# Side-chain swaps in a nanobody against Vibrio NirD

Target, the putative nitrite reductase [NAD(P)H] small subunit NirD from Vibrio: MWKKVCDINQLAPYQGVGCVFDEQQVALFLVPGKEARVFAVGNWDPISKAYVMSRGIVGTQGDTVCVASPMYKQHFSLETGECLEEPEQCLKTWSVELKGQEVWLQSATNE

Starting nanobody (VHH): QVQLVESGGGSVQAGGSLRLSCAASGSTSNLLAIGWFRQAPGKEREGVAALVTIFGSAYYADSVKGRFTVSLDNAKNTVYLQMNSLKPEDTALYYCAASDLFFQGMLPPDYFQYWGQGTQVTVSA

Co-folded model of the target and the binder:
């Protein structure tokens, strides 16, 4: 089930924003480009064990758009959640859809 | 780096009104929501009202709907809780809290990172 969480104009480019979605903390990142993309990853950093990813710094490693943890600077793919330095660690990810100016996340199914 | 200071508490007879203020100072640009909580003696802290500033959305506990109103004065970095038709069961220590998360609905205290020291509200029969 899809639910609207915000409008895209409430997000600043590259600046993470945290929200509560389905009783979990989600970090949202707007990455501008020819077509803007919004990524949704868990705010929980499994390496530092803190809710900090919304304060992470967006960058690239090769062709991968990633976010660096503010605590220990590990890089997580915004697309897959995989930590580049420690591949066994990952962030949760949510599906995101842009409907006009609206940002929608997919809630977990009951399956 | 965020300081919250509540004011406006006091004693009032049942049916009366009070307005609480929560002034925020420091690094407030990352705050996305302000909540009001209360704790009566021997009870757990409970949510009363919340204002999610990026949406302008207000949420209320069922026990206060229609009687309490939360509002924001951006110029003063101050959130108000207008409490009307007060009842003795509203007697509690009222806390203002702030969150760097936005949300929908009332949330438990765990989602709020900054807290004031509280202001006492006493409603006599």

The site centres on a NirD strand running through V17, G18, C19 and V20. Around it lie strand residues K4, V5, C6, Q24, Q25 and L28, helix residue Q10, and loop residues E23, N43 and R55. Numbering is sequential along each chain, with no antibody scheme.

The nanobody engages mostly through CDR3. Its L101 and F102 cover the central strand, its F103, L107 and Y111 gather around target V20, and its Q104 hydrogen-bonds to the backbone of target K4. From CDR2, F55 rests against target C6 and Q10.

All structures and binding effects here are model predictions, and experiments might show otherwise. Each step makes a swap in the current lead, which at first is the starting nanobody.

1. F55W, in CDR2, is predicted to weaken binding. Phenylalanine lies against target C6 and Q10, whereas tryptophan meets target V5 and C6, leaving Q10 to the nanobody's I54. The larger ring seems to rearrange this edge of the interface without improving the fit, and F55 stays.

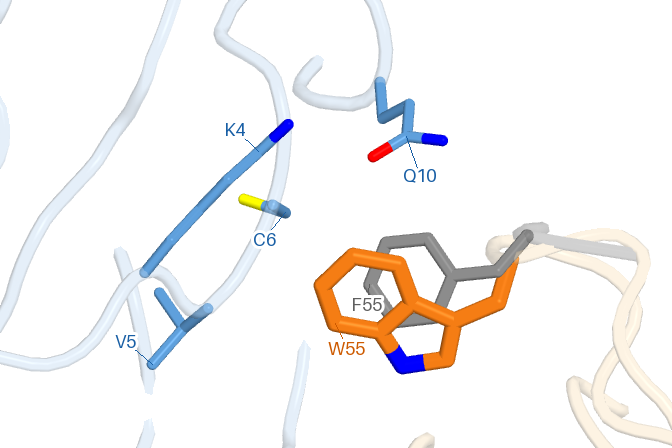
F55W beside target K4, V5, C6 and Q10, with the old side chain in gray, the new one in orange and target residues in blue. The close-ups each come from a single predicted structure, whose polar contacts are dashed; the description keeps to bonds found in a majority of the models.

2. F103P, in CDR3, is predicted to weaken binding greatly. F103 leans on target V20, and the proline variant cannot be placed reliably. Proline removes the aromatic ring and restricts the backbone right beside the nanobody's F102, which hydrogen-bonds to the target strand. Either change could be responsible.

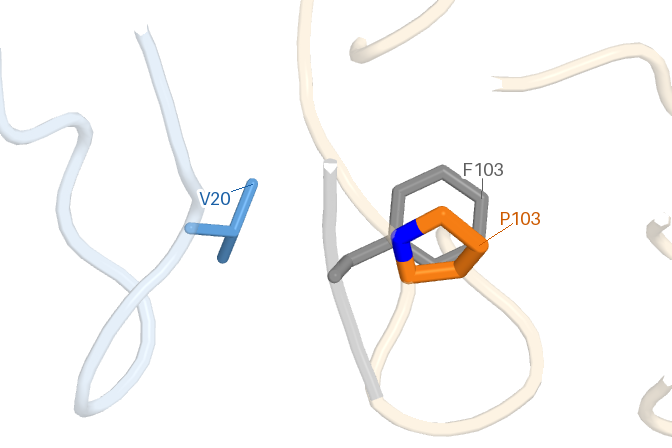
F103P overlaid on the earlier design's pose, with target V20.

3. The CDR3 swap L101M is predicted to weaken binding sharply. Methionine reaches the same target residues as leucine, G18, C19, V20 and Q25, so the contacts do not explain the loss. One possibility is that branched leucine fits this surface more snugly than a longer, more flexible chain.

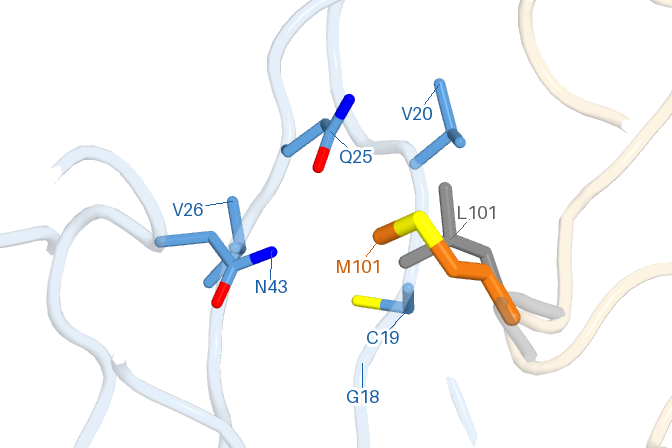
L101M with target G18, C19, V20, Q25, V26 and N43.

4. Back in CDR2, F55S is predicted to weaken binding by a wide margin. Serine gives up the ring's contact with target C6 and only grazes target Q10. A small polar side chain probably leaves exposed the surface that phenylalanine covers.

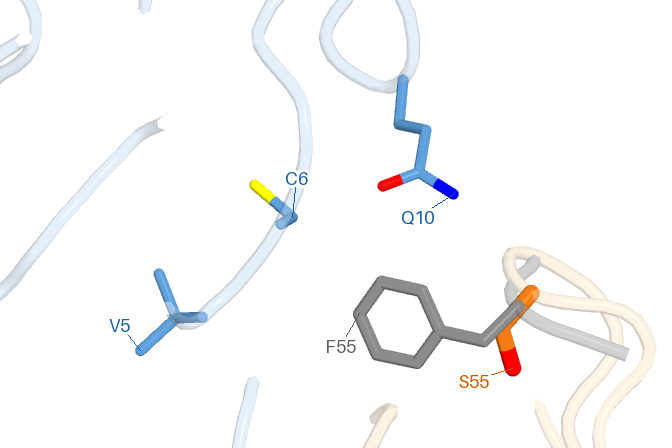
F55S with target V5, C6 and Q10.

5. With D100F in CDR3, predicted binding becomes much weaker. The aspartate has only a marginal contact with target G18, yet the variant has no dependable bound arrangement. A bulky ring here may disturb the loop that presents the nanobody's L101 and F102.

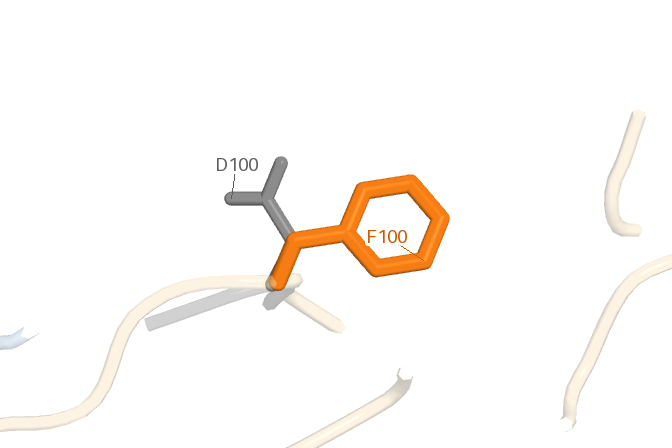
D100F overlaid on the earlier design's pose, with no target residue near enough to draw.

6. F102I, in CDR3, is predicted to weaken binding. Phenylalanine contacts target V5, C6, V17, G18, C19 and L28, while its backbone hydrogen-bonds to the backbones of G18 and V20. Isoleucine keeps those bonds, but its packing shrinks to V17 and C19. This suggests that the ring's reach adds something beyond the backbone pairing.

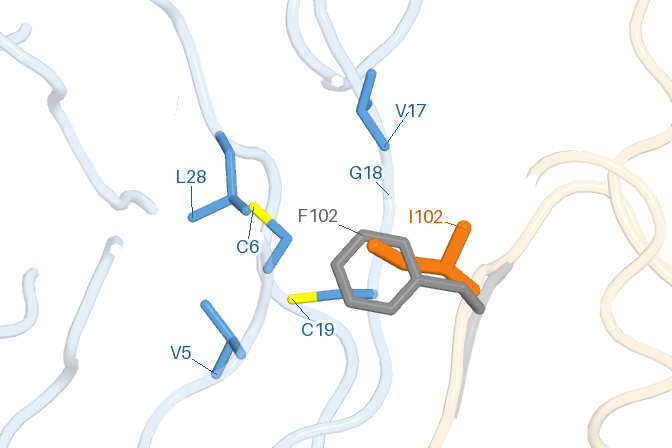
F102I with target V5, C6, V17, G18, C19 and L28.

7. At the same position, F102E is predicted to weaken binding severely. The ring's broad contact gives way to a complex too uncertain to interpret. Glutamate would bring a charge into a largely nonpolar patch, where shedding its surrounding water is likely to be costly.

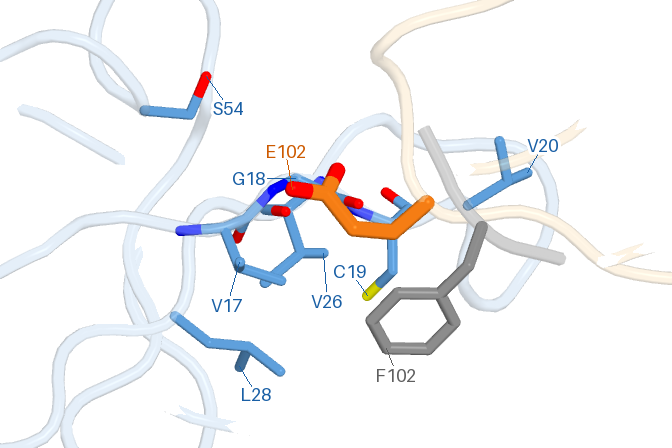
F102E overlaid on the earlier design's pose, with target V17, G18, C19, V20, V26, L28 and S54.

8. L101F is predicted to weaken binding greatly. Leucine fits against target G18, C19, V20 and Q25, but phenylalanine finds no trustworthy placement. Both are hydrophobic, so shape is the likelier problem, with a rigid, flat ring standing in poorly for a compact branch.

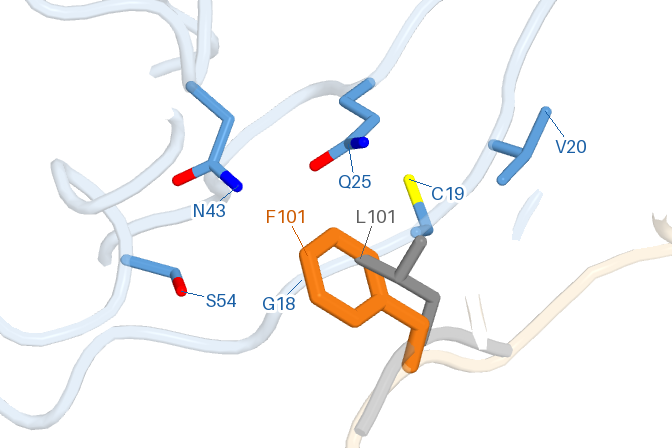
L101F with target G18, C19, V20, Q25, N43 and S54.

9. The swap F55V is predicted to weaken binding. Valine still rests on target Q10 but no longer reaches target C6. The penalty is smaller than with serine, which suggests that a nonpolar side chain able to pack here recovers part of the ring's contribution.

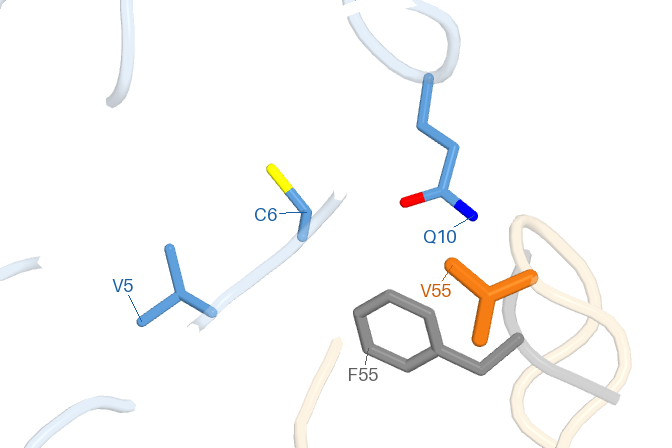
F55V with target V5, C6 and Q10.

10. Late in CDR3, Y111S is predicted to weaken binding. Tyrosine lies against target V20 and hydrogen-bonds to the backbone of target E23. Serine loses that bond and only brushes V20. It also carries a hydroxyl, but is presumably too short to span the gap.

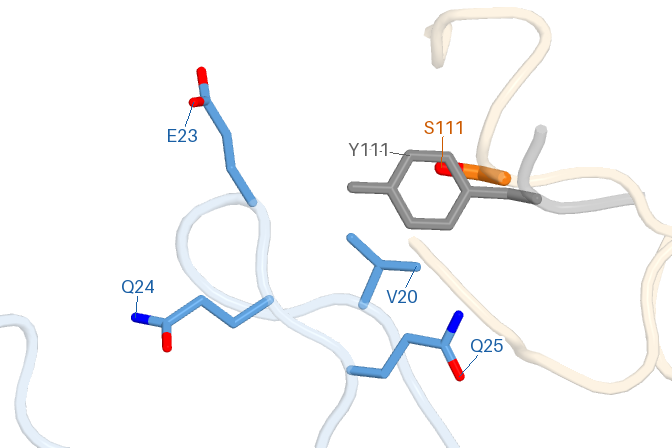
Y111S with target V20, E23, Q24 and Q25.

11. For F55P, the prediction is much weaker binding. In place of phenylalanine's contacts with target C6 and Q10, there is no settled binding geometry. Proline is nonpolar like valine, so its larger penalty may come from distorting the CDR2 backbone. The starting nanobody is still the current lead.

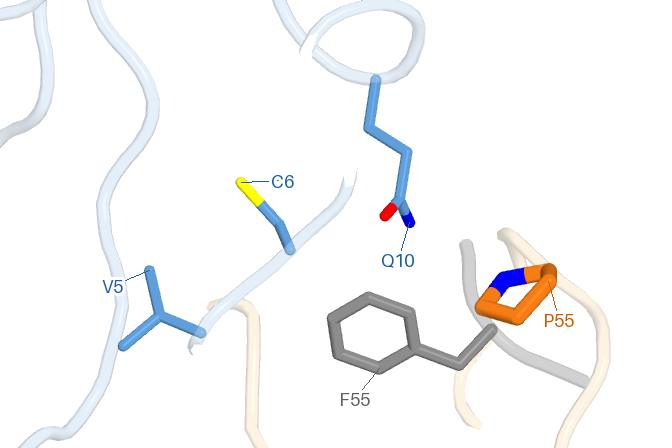
F55P with target V5, C6 and Q10.

12. L32V, in CDR1, is predicted to strengthen binding. Leucine and valine both make only glancing contact with target V17 and G18, so the contacts leave the gain unexplained. The shorter side chain may let the neighbouring loops settle more comfortably. The variant becomes the current lead, and V32 is carried forward.

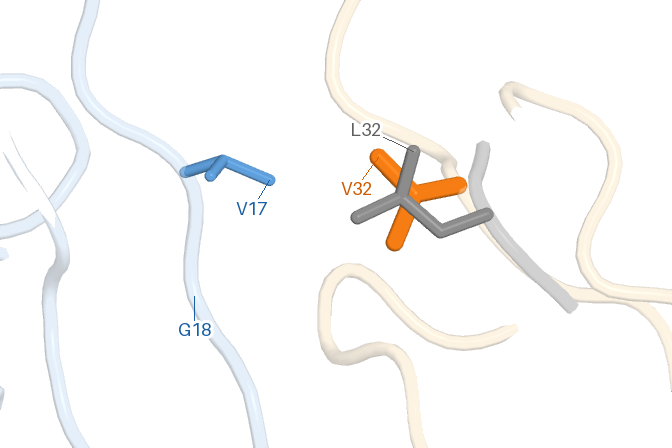
L32V with target V17 and G18.

13. Made on the new lead, L101W is predicted to weaken binding drastically. Leucine's fit along the central strand and target Q25 is replaced by an unreliable placement. Tryptophan is probably too bulky, although the methionine result suggests that this position depends on shape as well as size.

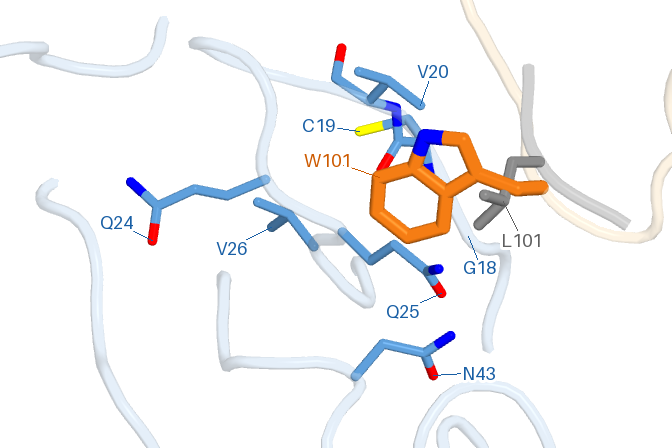
L101W overlaid on the earlier design's pose, with target G18, C19, V20, Q24, Q25, V26 and N43.

14. In CDR2, I54N is predicted to weaken binding greatly. Isoleucine just skims target V17, and asparagine keeps no consistent contact with the target. So light a contact hardly accounts for the size of the loss. I54 may also support nearby nonpolar side chains of the nanobody, a role that would suit a polar amide poorly.

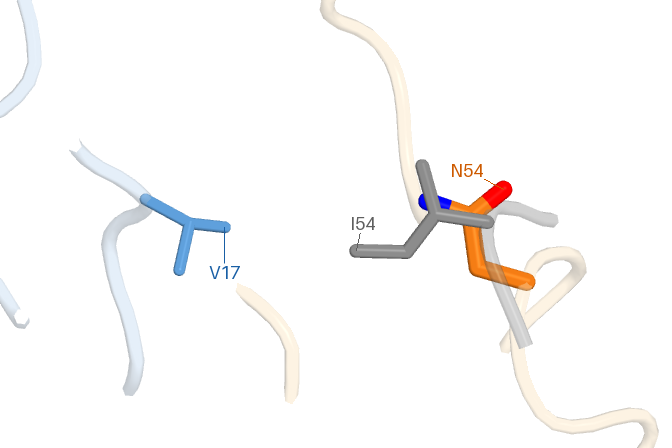
I54N with target V17.

15. F102H is predicted to weaken binding sharply. In the current lead, F102 sits against target C6, V17, G18, C19 and L28 with its backbone bonds intact, while the histidine variant cannot be positioned with any certainty. Histidine is aromatic, but its smaller, more polar ring appears to be a poor match for this patch.

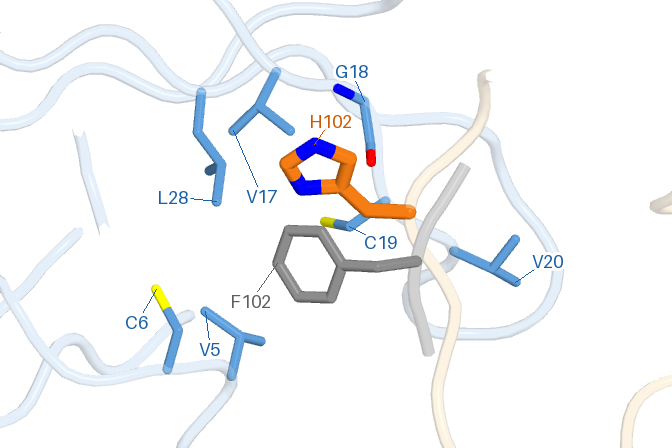
F102H overlaid on the earlier design's pose, with target V5, C6, V17, G18, C19, V20 and L28.

16. With F102L, predicted binding is far weaker. Neither the packing nor the backbone pairing of F102 can be confirmed for leucine, because the complex is poorly defined. Hydrophobicity alone therefore seems insufficient. The contacts do not reveal why isoleucine, tried on the earlier lead, holds its place when leucine does not.

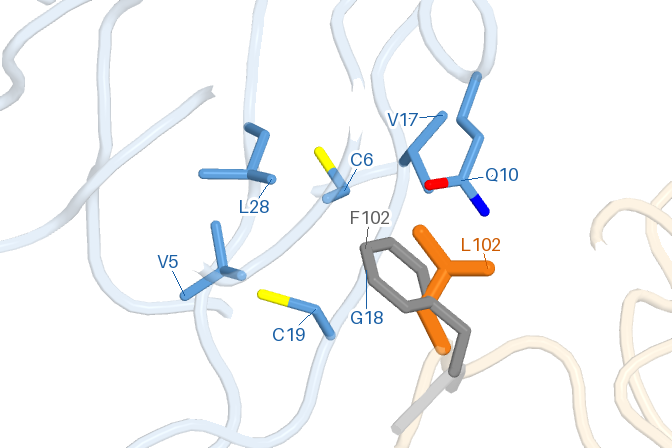
F102L with target V5, C6, Q10, V17, G18, C19 and L28.

17. D100S is predicted to weaken binding. Serine has the same faint contact with target G18 as aspartate, so the interface offers no direct explanation. Taken with D100F, the result hints that aspartate helps shape CDR3, and that a small polar replacement disturbs it less than a large ring.

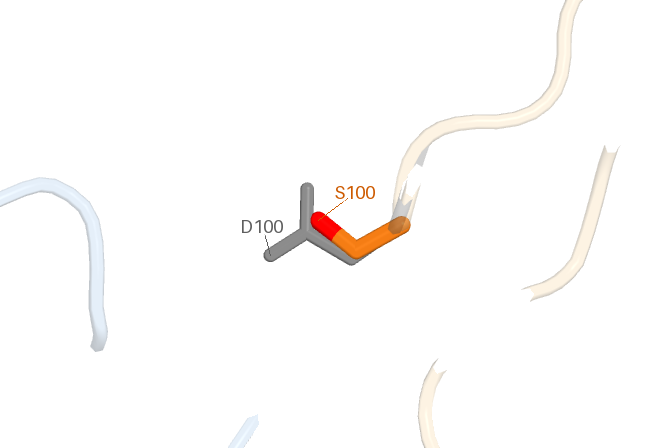
D100S, with no target residue near enough to draw.

18. The CDR3 swap L107V is predicted to strengthen binding. Leucine presses against target V20 and valine scarcely reaches it, but the nanobody's Y111 gains a contact with target Q25. Trimming the side chain may relieve crowding around V20 and let the tyrosine lie closer to the target. The current lead now carries L32V+L107V.

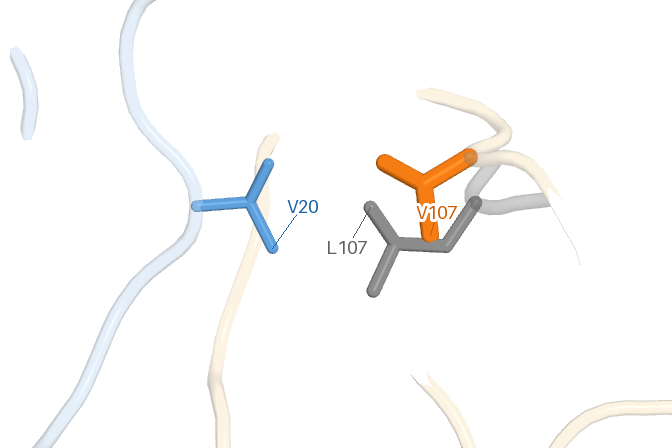
L107V with target V20.

19. Y111E is predicted to weaken binding greatly. In the current lead, tyrosine contacts target V20, E23 and Q25 and hydrogen-bonds to the E23 backbone. Glutamate retains only the V20 contact. It also brings a negative charge near target E23, so repulsion may add to the loss of the ring and its bond. Y111 stays.

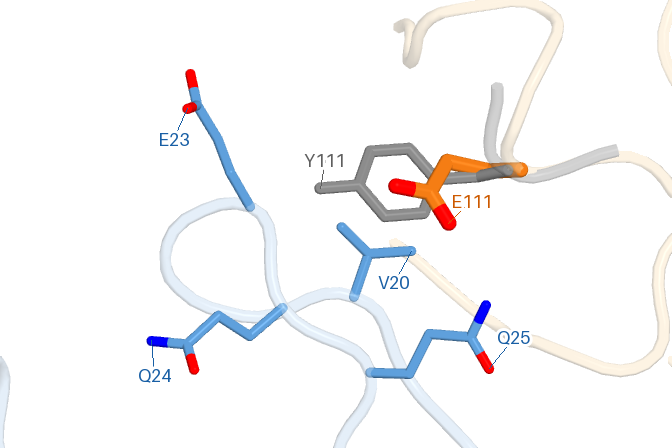
Y111E with target V20, E23, Q24 and Q25.

The best design overall is the L32V+L107V nanobody: QVQLVESGGGSVQAGGSLRLSCAASGSTSNLVAIGWFRQAPGKEREGVAALVTIFGSAYYADSVKGRFTVSLDNAKNTVYLQMNSLKPEDTALYYCAASDLFFQGMVPPDYFQYWGQGTQVTVSA

It is predicted to bind much more strongly than the starting nanobody, and its interface is modelled with confidence. Its main contacts no longer include the bond from Q104 to target K4 or the packing of F102 against target V5.

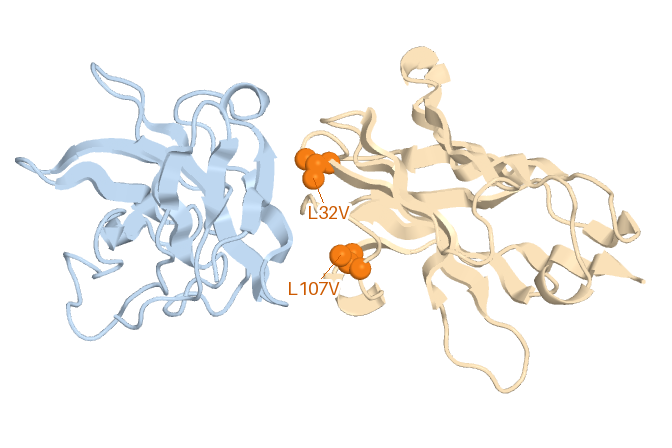
The whole final complex, with the target in pale blue, the nanobody in pale orange and the side chains changed by L32V+L107V as orange spheres.

For this site on NirD, the predictions favor a binder that pairs its backbone with target G18 and V20 and covers the surrounding surface with closely fitted nonpolar side chains. The core is phenylalanine at binder position 102, reaching across to target C6 and L28, and leucine at 101, lying between the central strand and target Q25. Even conservative replacements at these positions weaken predicted binding.

Around that core, the favored binder has phenylalanine at 55 against target C6 and Q10, and tyrosine at 111 to cover target V20 and Q25 and bond to the E23 backbone. Its F103 also contacts target V20, though only proline is tested against it. Its I54 and D100 are worth keeping despite their slight contacts, and valine is preferred to leucine at binder positions 32 and 107, on the fringe of the interface.

In the binder, the predictions argue against glutamate at 102 or 111, proline at 55 or 103, and aromatic rings at 100 or 101. They also disfavor small polar side chains at 54, 55 or 111, where the original residues offer the target a larger nonpolar surface.